Engineer: The target is an IS200/IS605 family transposase from Chloroflexota.

Target sequence: MPFWRNYYHIVWATKNREPFITPTIEPRLFAYIVRKSAELGAYVYAIDGWTEHTHAVAAIPPHVAVSHWVKTIKGASSHDLNQQGLPSHFAWQRGYGVLTLGQR

Starting minibinder: DKYLERIKRYIEIIREKLDRLREKVKERGSDDMKEKLKRLEKFFEIIMKRVERLLRENPSLYARAENALAFMLTVVNIFLAND

Computed backbone of the complex, before any changes:
Amino acid sequence: MPFWRNYYHIVWATKNREPFITPTIEPRLFAYIVRKSAELGAYVYAIDGWTEHTHAVAAIPPHVAVSHWVKTIKGASSHDLNQQGLPSHFAWQRGYGVLTLGQR
Amino acid sequence: DKYLERIKRYIEIIREKLDRLREKVKERGSDDMKEKLKRLEKFFEIIMKRVERLLRENPSLYARAENALAFMLTVVNIFLAND
Repeated sequence: MPFWRNYYHIVWATKNREPFITPTIEPRLFAYIVRKSAELGAYVYAIDGWTEHTHAVAAIPPHVAVSHWVKTIKGASSHDLNQQGLPSHFAWQRGYGVLTLGQR
Repeated sequence: DKYLERIKRYIEIIREKLDRLREKVKERGSDDMKEKLKRLEKFFEIIMKRVERLLRENPSLYARAENALAFMLTVVNIFLAND
């Protein structure tokens, strides 16, 4: 386990808050985000959300910018869902919220 | 129901831990930490409103309410541990 302690609560929303994240889609989306995060060296402690947003608690290594992590998981997950037609017009809204958990 | 008992327990634990965090921040918190605590407390209010809505709507949603609280507890635990 690395000694870095960069923990974040990150929130992002679907395009125009459209309720794209149905109970059918949610498990696939969450599993994909966890897998993609691991490829970046990040660890997802928890992931949850609603029909129009997703939020995660993650440890992100210091050499990976939070903005890069967000862009990567959003880009990859929307592509995956669109490729499967779930739905083919799935899109995320630009931007995200972040809260660093604890003192720096 | 067993879900409702767990939900009440989650809320109790989260409140106890937020109280501990508040005392820690009050004692020696930076302005940055005080702002983060406000955002965390606001997030808890949002979670509680969602939990209350879920519990009113349908017992089939009780597990989802519990998951929202489990997520909140994870946030608070990491915040408390990561000083």

Analyst: All structures and binding effects here are computed, not measured.

Engineer: Is the variant with binder swaps Phe43→Leu and Arg50→Met stronger or weaker than the start?

Analyst: Far weaker, by prediction. On binder helix 2, Phe43 originally rests against target His9 and His55, and Arg50 against target Trp50. Without that ring and that charge, the variant cannot be placed reliably, and neither swap can be singled out.

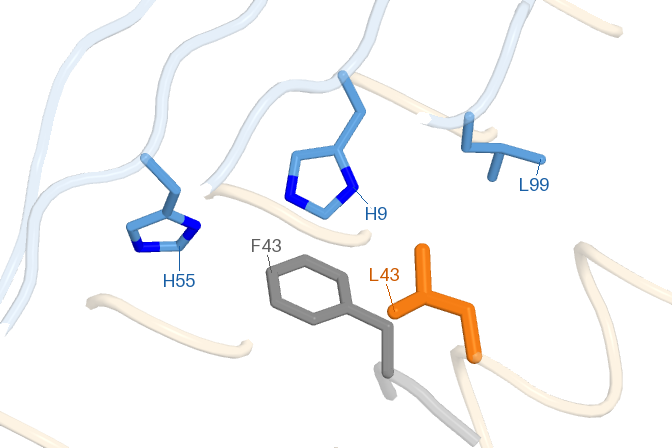
Binder Phe43→Leu, with the old side chain gray, the new one orange, and target His9, His55 and Leu99 blue. These views use one predicted model apiece and draw its polar contacts as dashes; some don't hold up in repeat predictions, and the text doesn't count them.

Engineer: Would Phe43→His with Arg50→Trp leave binding unaffected?

Analyst: No, predicted binding drops sharply. Both new side chains are aromatic, like the target residues nearby, but no dependable arrangement emerges to show what they touch.

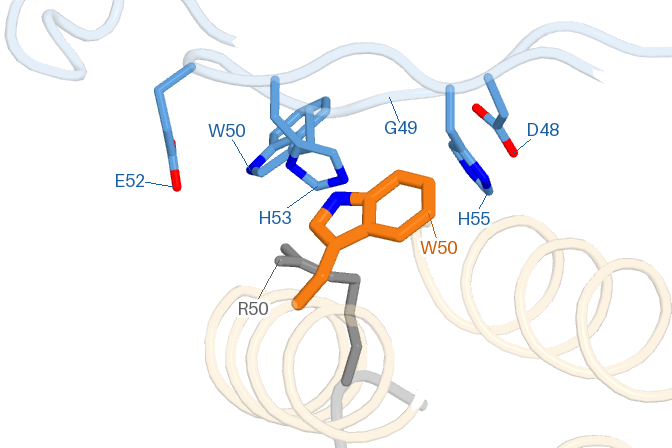
Binder Arg50→Trp near target Asp48, Gly49 and Trp50.

Engineer: Do Arg39→Glu and Phe43→Thr do anything to binding?

Analyst: Yes, they are predicted to weaken it greatly. Binder Arg39 donates a hydrogen bond to the target's Val98 backbone, which glutamate cannot do. With the variant's placement uncertain, though, the cause stays open.

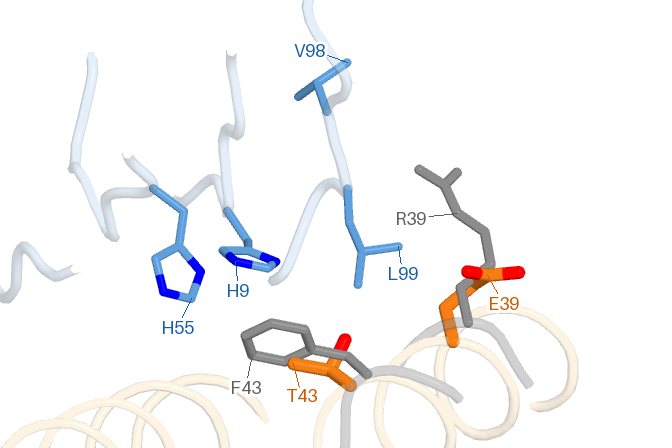
Binder Arg39→Glu and Phe43→Thr with target His9, His55, Val98 and Leu99.

Engineer: Any penalty from Arg50→Lys and Asp83→Asn?

Analyst: None; it's a large predicted bonus, and this becomes the incumbent, the design that further swaps build on. Binder position 50 trades contact with target Trp50 for a salt bridge to Asp48 and a hydrogen bond to Gly49's backbone. At the binder's tail, Asp83 only grazes target Gln103, whereas Asn83 bonds to the target's Leu101 backbone. Nearby, binder Lys36 moves its backbone bond from target Gly102 to Thr100. Either swap could supply the gain.

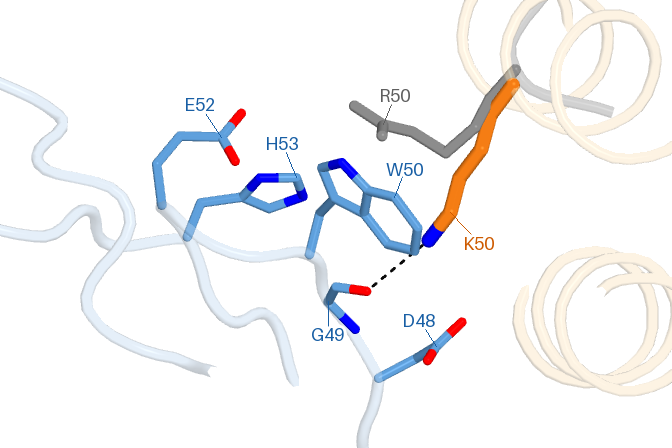
Binder Arg50→Lys beside target Asp48, Gly49 and Trp50.

Engineer: Stronger or weaker with Tyr10→Asn, Phe43→Leu, Thr74→Ile and Phe79→Leu?

Analyst: Neither; predicted binding is equivalent, so the incumbent stays. Binder position 10 is off the interface. Leu43 keeps target His9, Leu79 keeps target Leu101, and Ile74 keeps target Val57 while losing Ala46. Rings at 43 and 79 seem dispensable here.

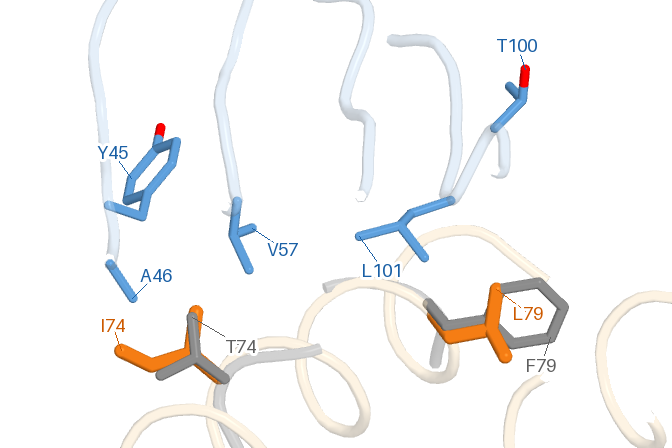
Binder Thr74→Ile and Phe79→Leu with target Ala46, Val57 and Leu101.

Engineer: Is binding unaffected by Phe43→Thr and Val75→Leu?

Analyst: No, predicted binding rises, making this the incumbent. On binder helix 3, Val75 reaches only target Leu101, while the longer leucine also reaches His9 and Val57. Binder Thr43 merely brushes target His9, and binder Leu40 gains target Leu99. Leu75 plausibly takes over packing from the lost ring.

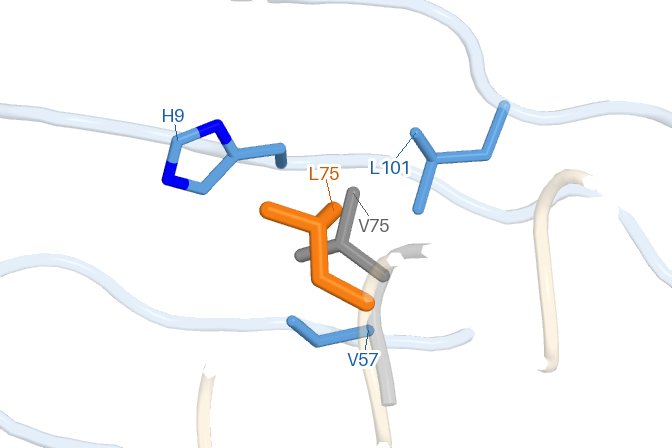
Binder Val75→Leu among target His9, Val57 and Leu101.

Engineer: Do Arg20→Gln, Ser30→Asp, Thr74→Val and Ala81→Glu change anything?

Analyst: Not really; they are predicted to be neutral and aren't kept. Binder positions 20 and 30 lie off the interface, and 81 loses only a faint touch on target Arg104. Val74 adds target Val57 without evident benefit.

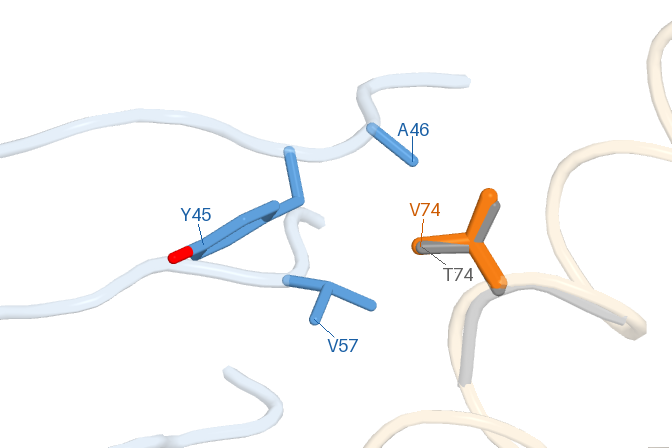
Binder Thr74→Val beside target Tyr45, Ala46 and Val57.

Engineer: Any cost to Leu54→Ile and Phe79→Tyr?

Analyst: Yes, a predicted penalty. They still meet target Trp50 and Leu101, respectively, but binder Leu40 loses target Leu99. Altered branching or the added hydroxyl may disturb the fit.

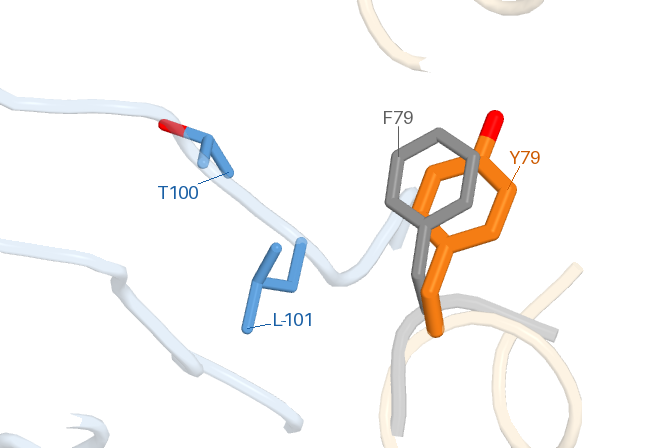
Binder Phe79→Tyr near target Thr100 and Leu101.

Engineer: Which describes Arg15→Lys with Ile46→Lys, stronger or weaker?

Analyst: Much weaker, as modelled. Neither position steadily touches the target, before or after. Binder Leu40 and Asn82 lose target Leu99 and Gly102, but the contacts don't explain so large a drop.

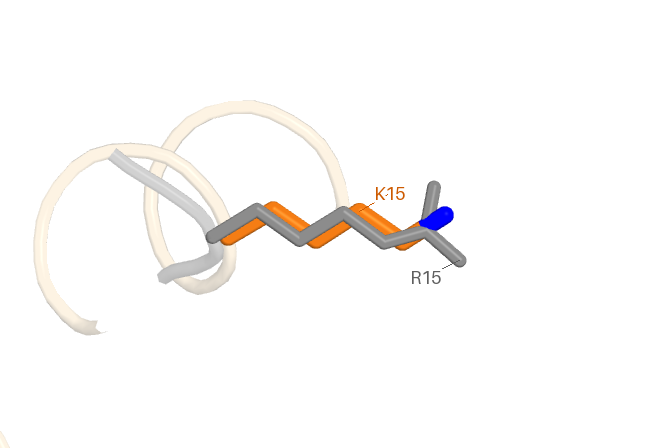
Binder Arg15→Lys, with no target residue close enough to draw.

Engineer: Would Arg39→Glu and Arg64→Lys leave binding as it is?

Analyst: Yes, essentially, by prediction, so the incumbent stays. Glu39 keeps target Leu99 but loses the Val98 bond. Binder Arg64 forms a salt bridge with target Glu26, bonds to Gly49's backbone and leans on Trp50, whereas this lysine just skims Glu26. The contacts don't explain why these losses are tolerated.

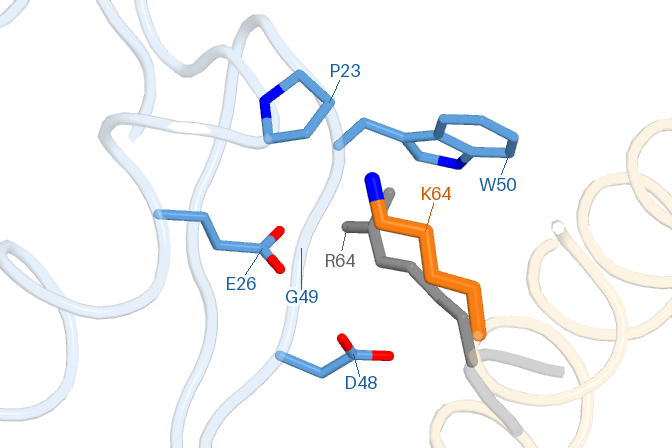
Binder Arg64→Lys near target Glu26, Gly49 and Trp50.

Engineer: Do Leu54→Trp, Arg64→Lys, Phe71→Leu and Asn82→His affect binding at all?

Analyst: Yes, they weaken it greatly in the prediction. Binder Phe71 lies across the target's strands, and the smaller leucine loses target His9 and Ala56. The other swapped positions keep their partners, but binder Lys50 loses target Asp48 and Gly49. Losses at either site could matter.

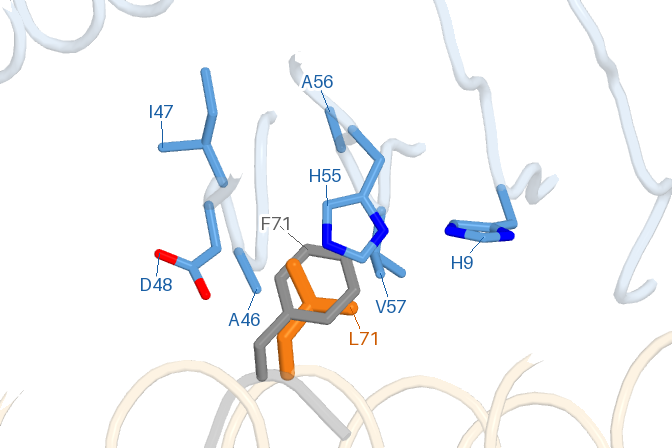
Binder Phe71→Leu with target His9, Ala46, His55, Ala56 and Val57.

Engineer: Any penalty from Asn82→Asp and Asn83→Trp?

Analyst: Yes, a large predicted one. Asp82 gains salt bridges to target Arg5 and Arg104 but leaves Tyr7, while Trp83 gives up the target's Leu101 backbone to rest on Gln103. Charge pairs must compete with water, so they may not repay those losses.

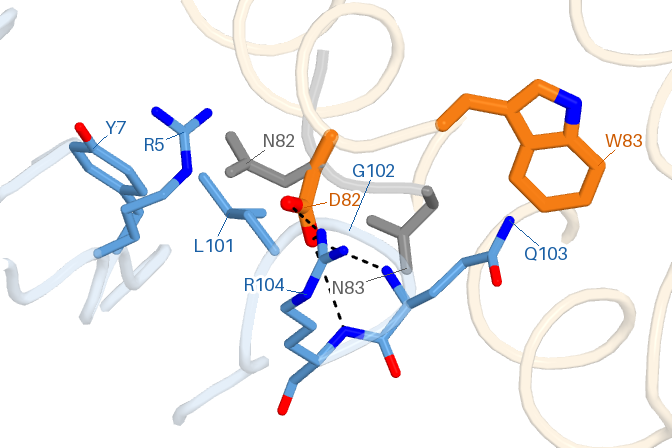
Binder Asn82→Asp and Asn83→Trp with target Arg5, Tyr7, Leu101, Gln103 and Arg104.

Engineer: Is the variant with Arg64→Trp and Phe79→Ile stronger or weaker?

Analyst: It is predicted to be far weaker. Ile79 retains target Leu101. Trp64 lies against target Pro23, Glu26 and Pro27, without arginine's salt bridge or its hold on Gly49 and Trp50. Removing a positive charge beside acidic residues probably contributes.

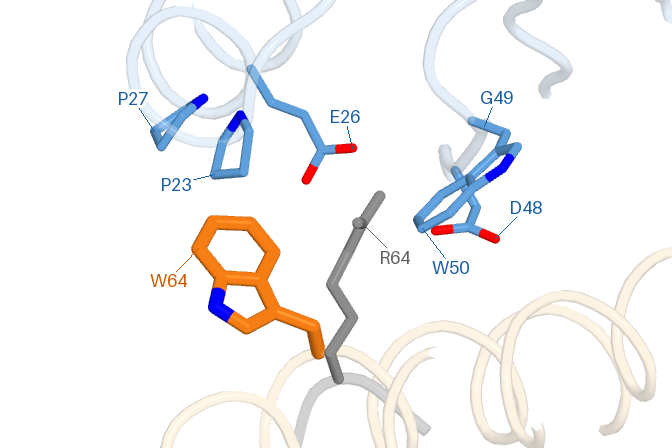
Binder Arg64→Trp near target Pro23, Glu26 and Pro27.

Engineer: Is it true that Thr43→Ser, Arg53→Tyr, Arg64→Asn and Phe79→Met leave binding unaffected?

Analyst: No, computed binding drops. Tyr53 settles against target Trp50 and Ser43 stays marginal, but Asn64 replaces the salt bridge to target Glu26 with a hydrogen bond, and Met79 scarcely reaches target Leu101. Those losses may outweigh the added contact.

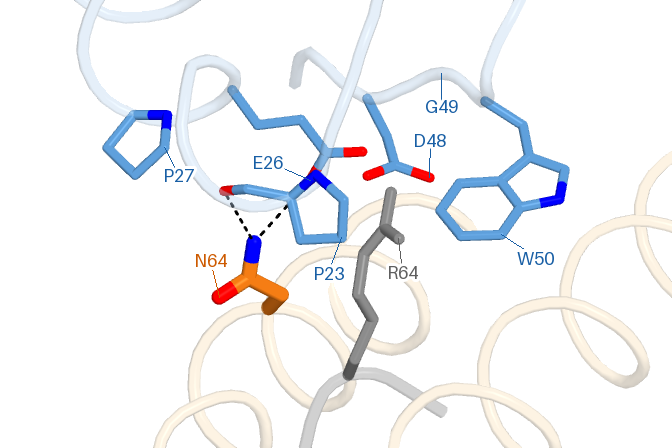
Binder Arg64→Asn near target Pro23, Glu26 and Trp50.

Engineer: Do Arg53→Gln, Leu54→Gln, Ala68→Glu and Ile78→Thr do anything?

Analyst: Yes, predicted binding falls steeply. Glu68 puts negative charge beside target Asp48, which loses its bridge to binder Lys50, so repulsion is a likely factor. The glutamines also withdraw from target Trp50, and Thr78 exchanges target Tyr45 for Val57.

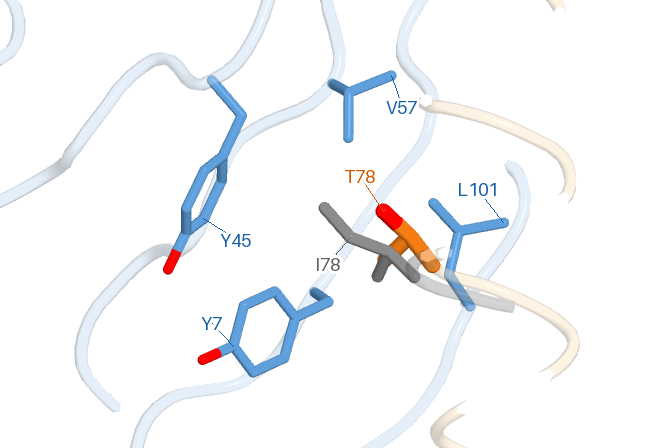
Binder Ile78→Thr among target Tyr7, Tyr45, Val57 and Leu101.

Engineer: Is there a penalty for Phe71→Met and Thr74→Met?

Analyst: Yes, a heavy one is predicted. Met71 loses target His9 and Ile47. Met74 adds target Val57, but binder Ile78 and Asn82 lose target Tyr45 and Tyr7. A flexible chain seems a poor substitute for the broad ring, though neither swap is isolated.

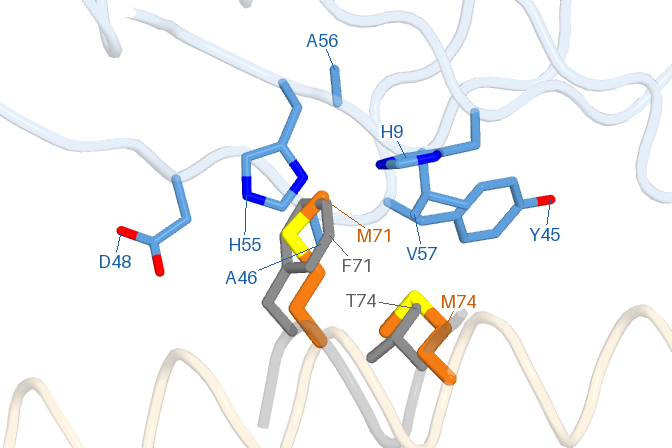
Binder Phe71→Met and Thr74→Met with target His9, Tyr45, Ala46 and Val57.

Engineer: Stronger or weaker with Ile11→Thr, Ile46→Lys, Arg64→Lys and Ala68→Ser?

Analyst: Stronger, by prediction, and it becomes the incumbent. Where Ala68 hardly reaches target Asp48, serine's hydroxyl hydrogen-bonds to it. Lys64 keeps arginine's partners and adds a salt bridge to the same aspartate. Binder positions 11 and 46 stay off the interface, so these bonds are the likelier cause. Lys46's presence also cautions against blaming it alone for the earlier drop.

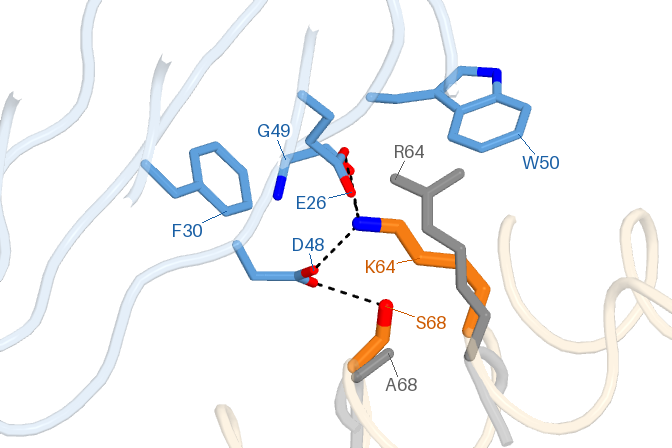
Binder Arg64→Lys and Ala68→Ser near target Glu26, Asp48, Gly49 and Trp50.

Engineer: Would Lys36→Ala, Thr43→Ser, Ser68→Lys and Phe79→Val leave binding unchanged?

Analyst: No, modelled binding drops greatly. Lys68 bonds to target Asp48 and Gly49, but binder Lys50 loses those very partners, suggesting competition. Ala36 loses the bond to the target's Thr100 backbone and most contact with Leu99. Ser43 and Val79 keep similar contacts.

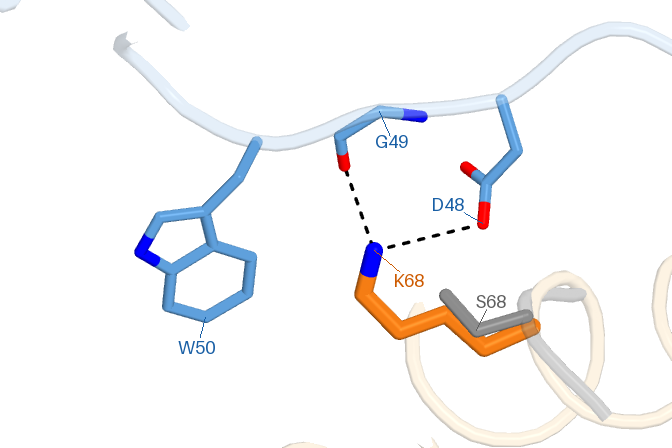
Binder Ser68→Lys beside target Asp48, Gly49 and Trp50.

Engineer: Do Leu75→Met and Ile78→Trp make any difference?

Analyst: Yes, they weaken predicted binding. Met75 keeps target His9 and Val57, and Trp78 keeps target Tyr7 and Tyr45, but both lose target Leu101. The branched originals seem to fit around it better.

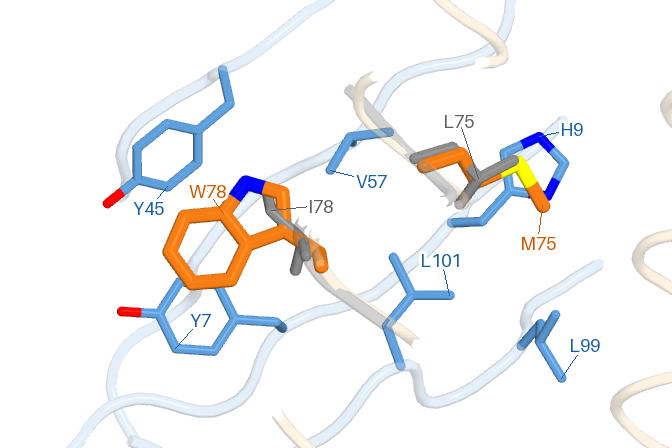
Binder Leu75→Met and Ile78→Trp with target Tyr7, His9, Tyr45, Val57 and Leu101.

Engineer: Which design is best overall?

Analyst: The incumbent, predicted to bind far better than the start. It carries Ile11→Thr, Phe43→Thr, Ile46→Lys, Arg50→Lys, Arg64→Lys, Ala68→Ser, Val75→Leu and Asp83→Asn.

Final sequence: DKYLERIKRYTEIIREKLDRLREKVKERGSDDMKEKLKRLEKTFEKIMKKVERLLRENPSLYAKAENSLAFMLTLVNIFLANN

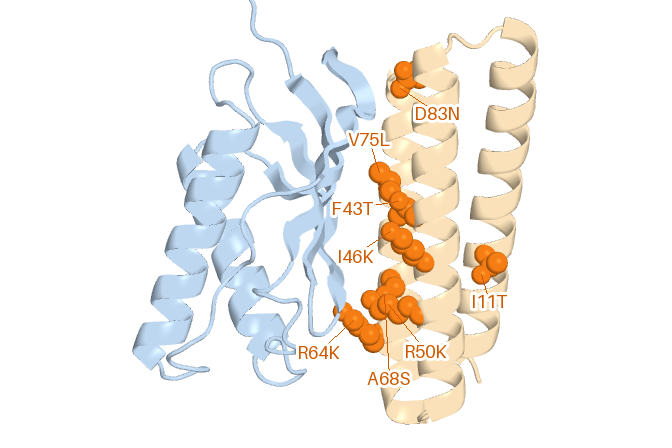
The final complex, with the target pale blue, the binder pale orange and side chains that differ from the start as orange spheres.

Engineer: What does this target want from a binder?

Analyst: Because the swaps come in groups, individual roles are inferred. The predictions favor a hydrophobic face on binder helix 3: Phe71's ring across the target's strands, with branched Leu75 and Ile78 joining Phe79 around target Leu101.

Beside that face, they favor positive charges and hydrogen-bond donors. Binder Lys50, Lys64 and a small Ser68 surround target Asp48, with Lys64 also reaching target Glu26 and binder Leu54 covering target Trp50. Binder Lys36, Arg39 and Asn83 bond to the target's backbone between Val98 and Leu101, though Arg39's bond appears dispensable.

They disfavor variants that remove the ring at binder position 71, neutralize 64, put a long charged side chain at 68, or place tryptophan at 78 or 83. New contacts tend not to help when they displace these established ones.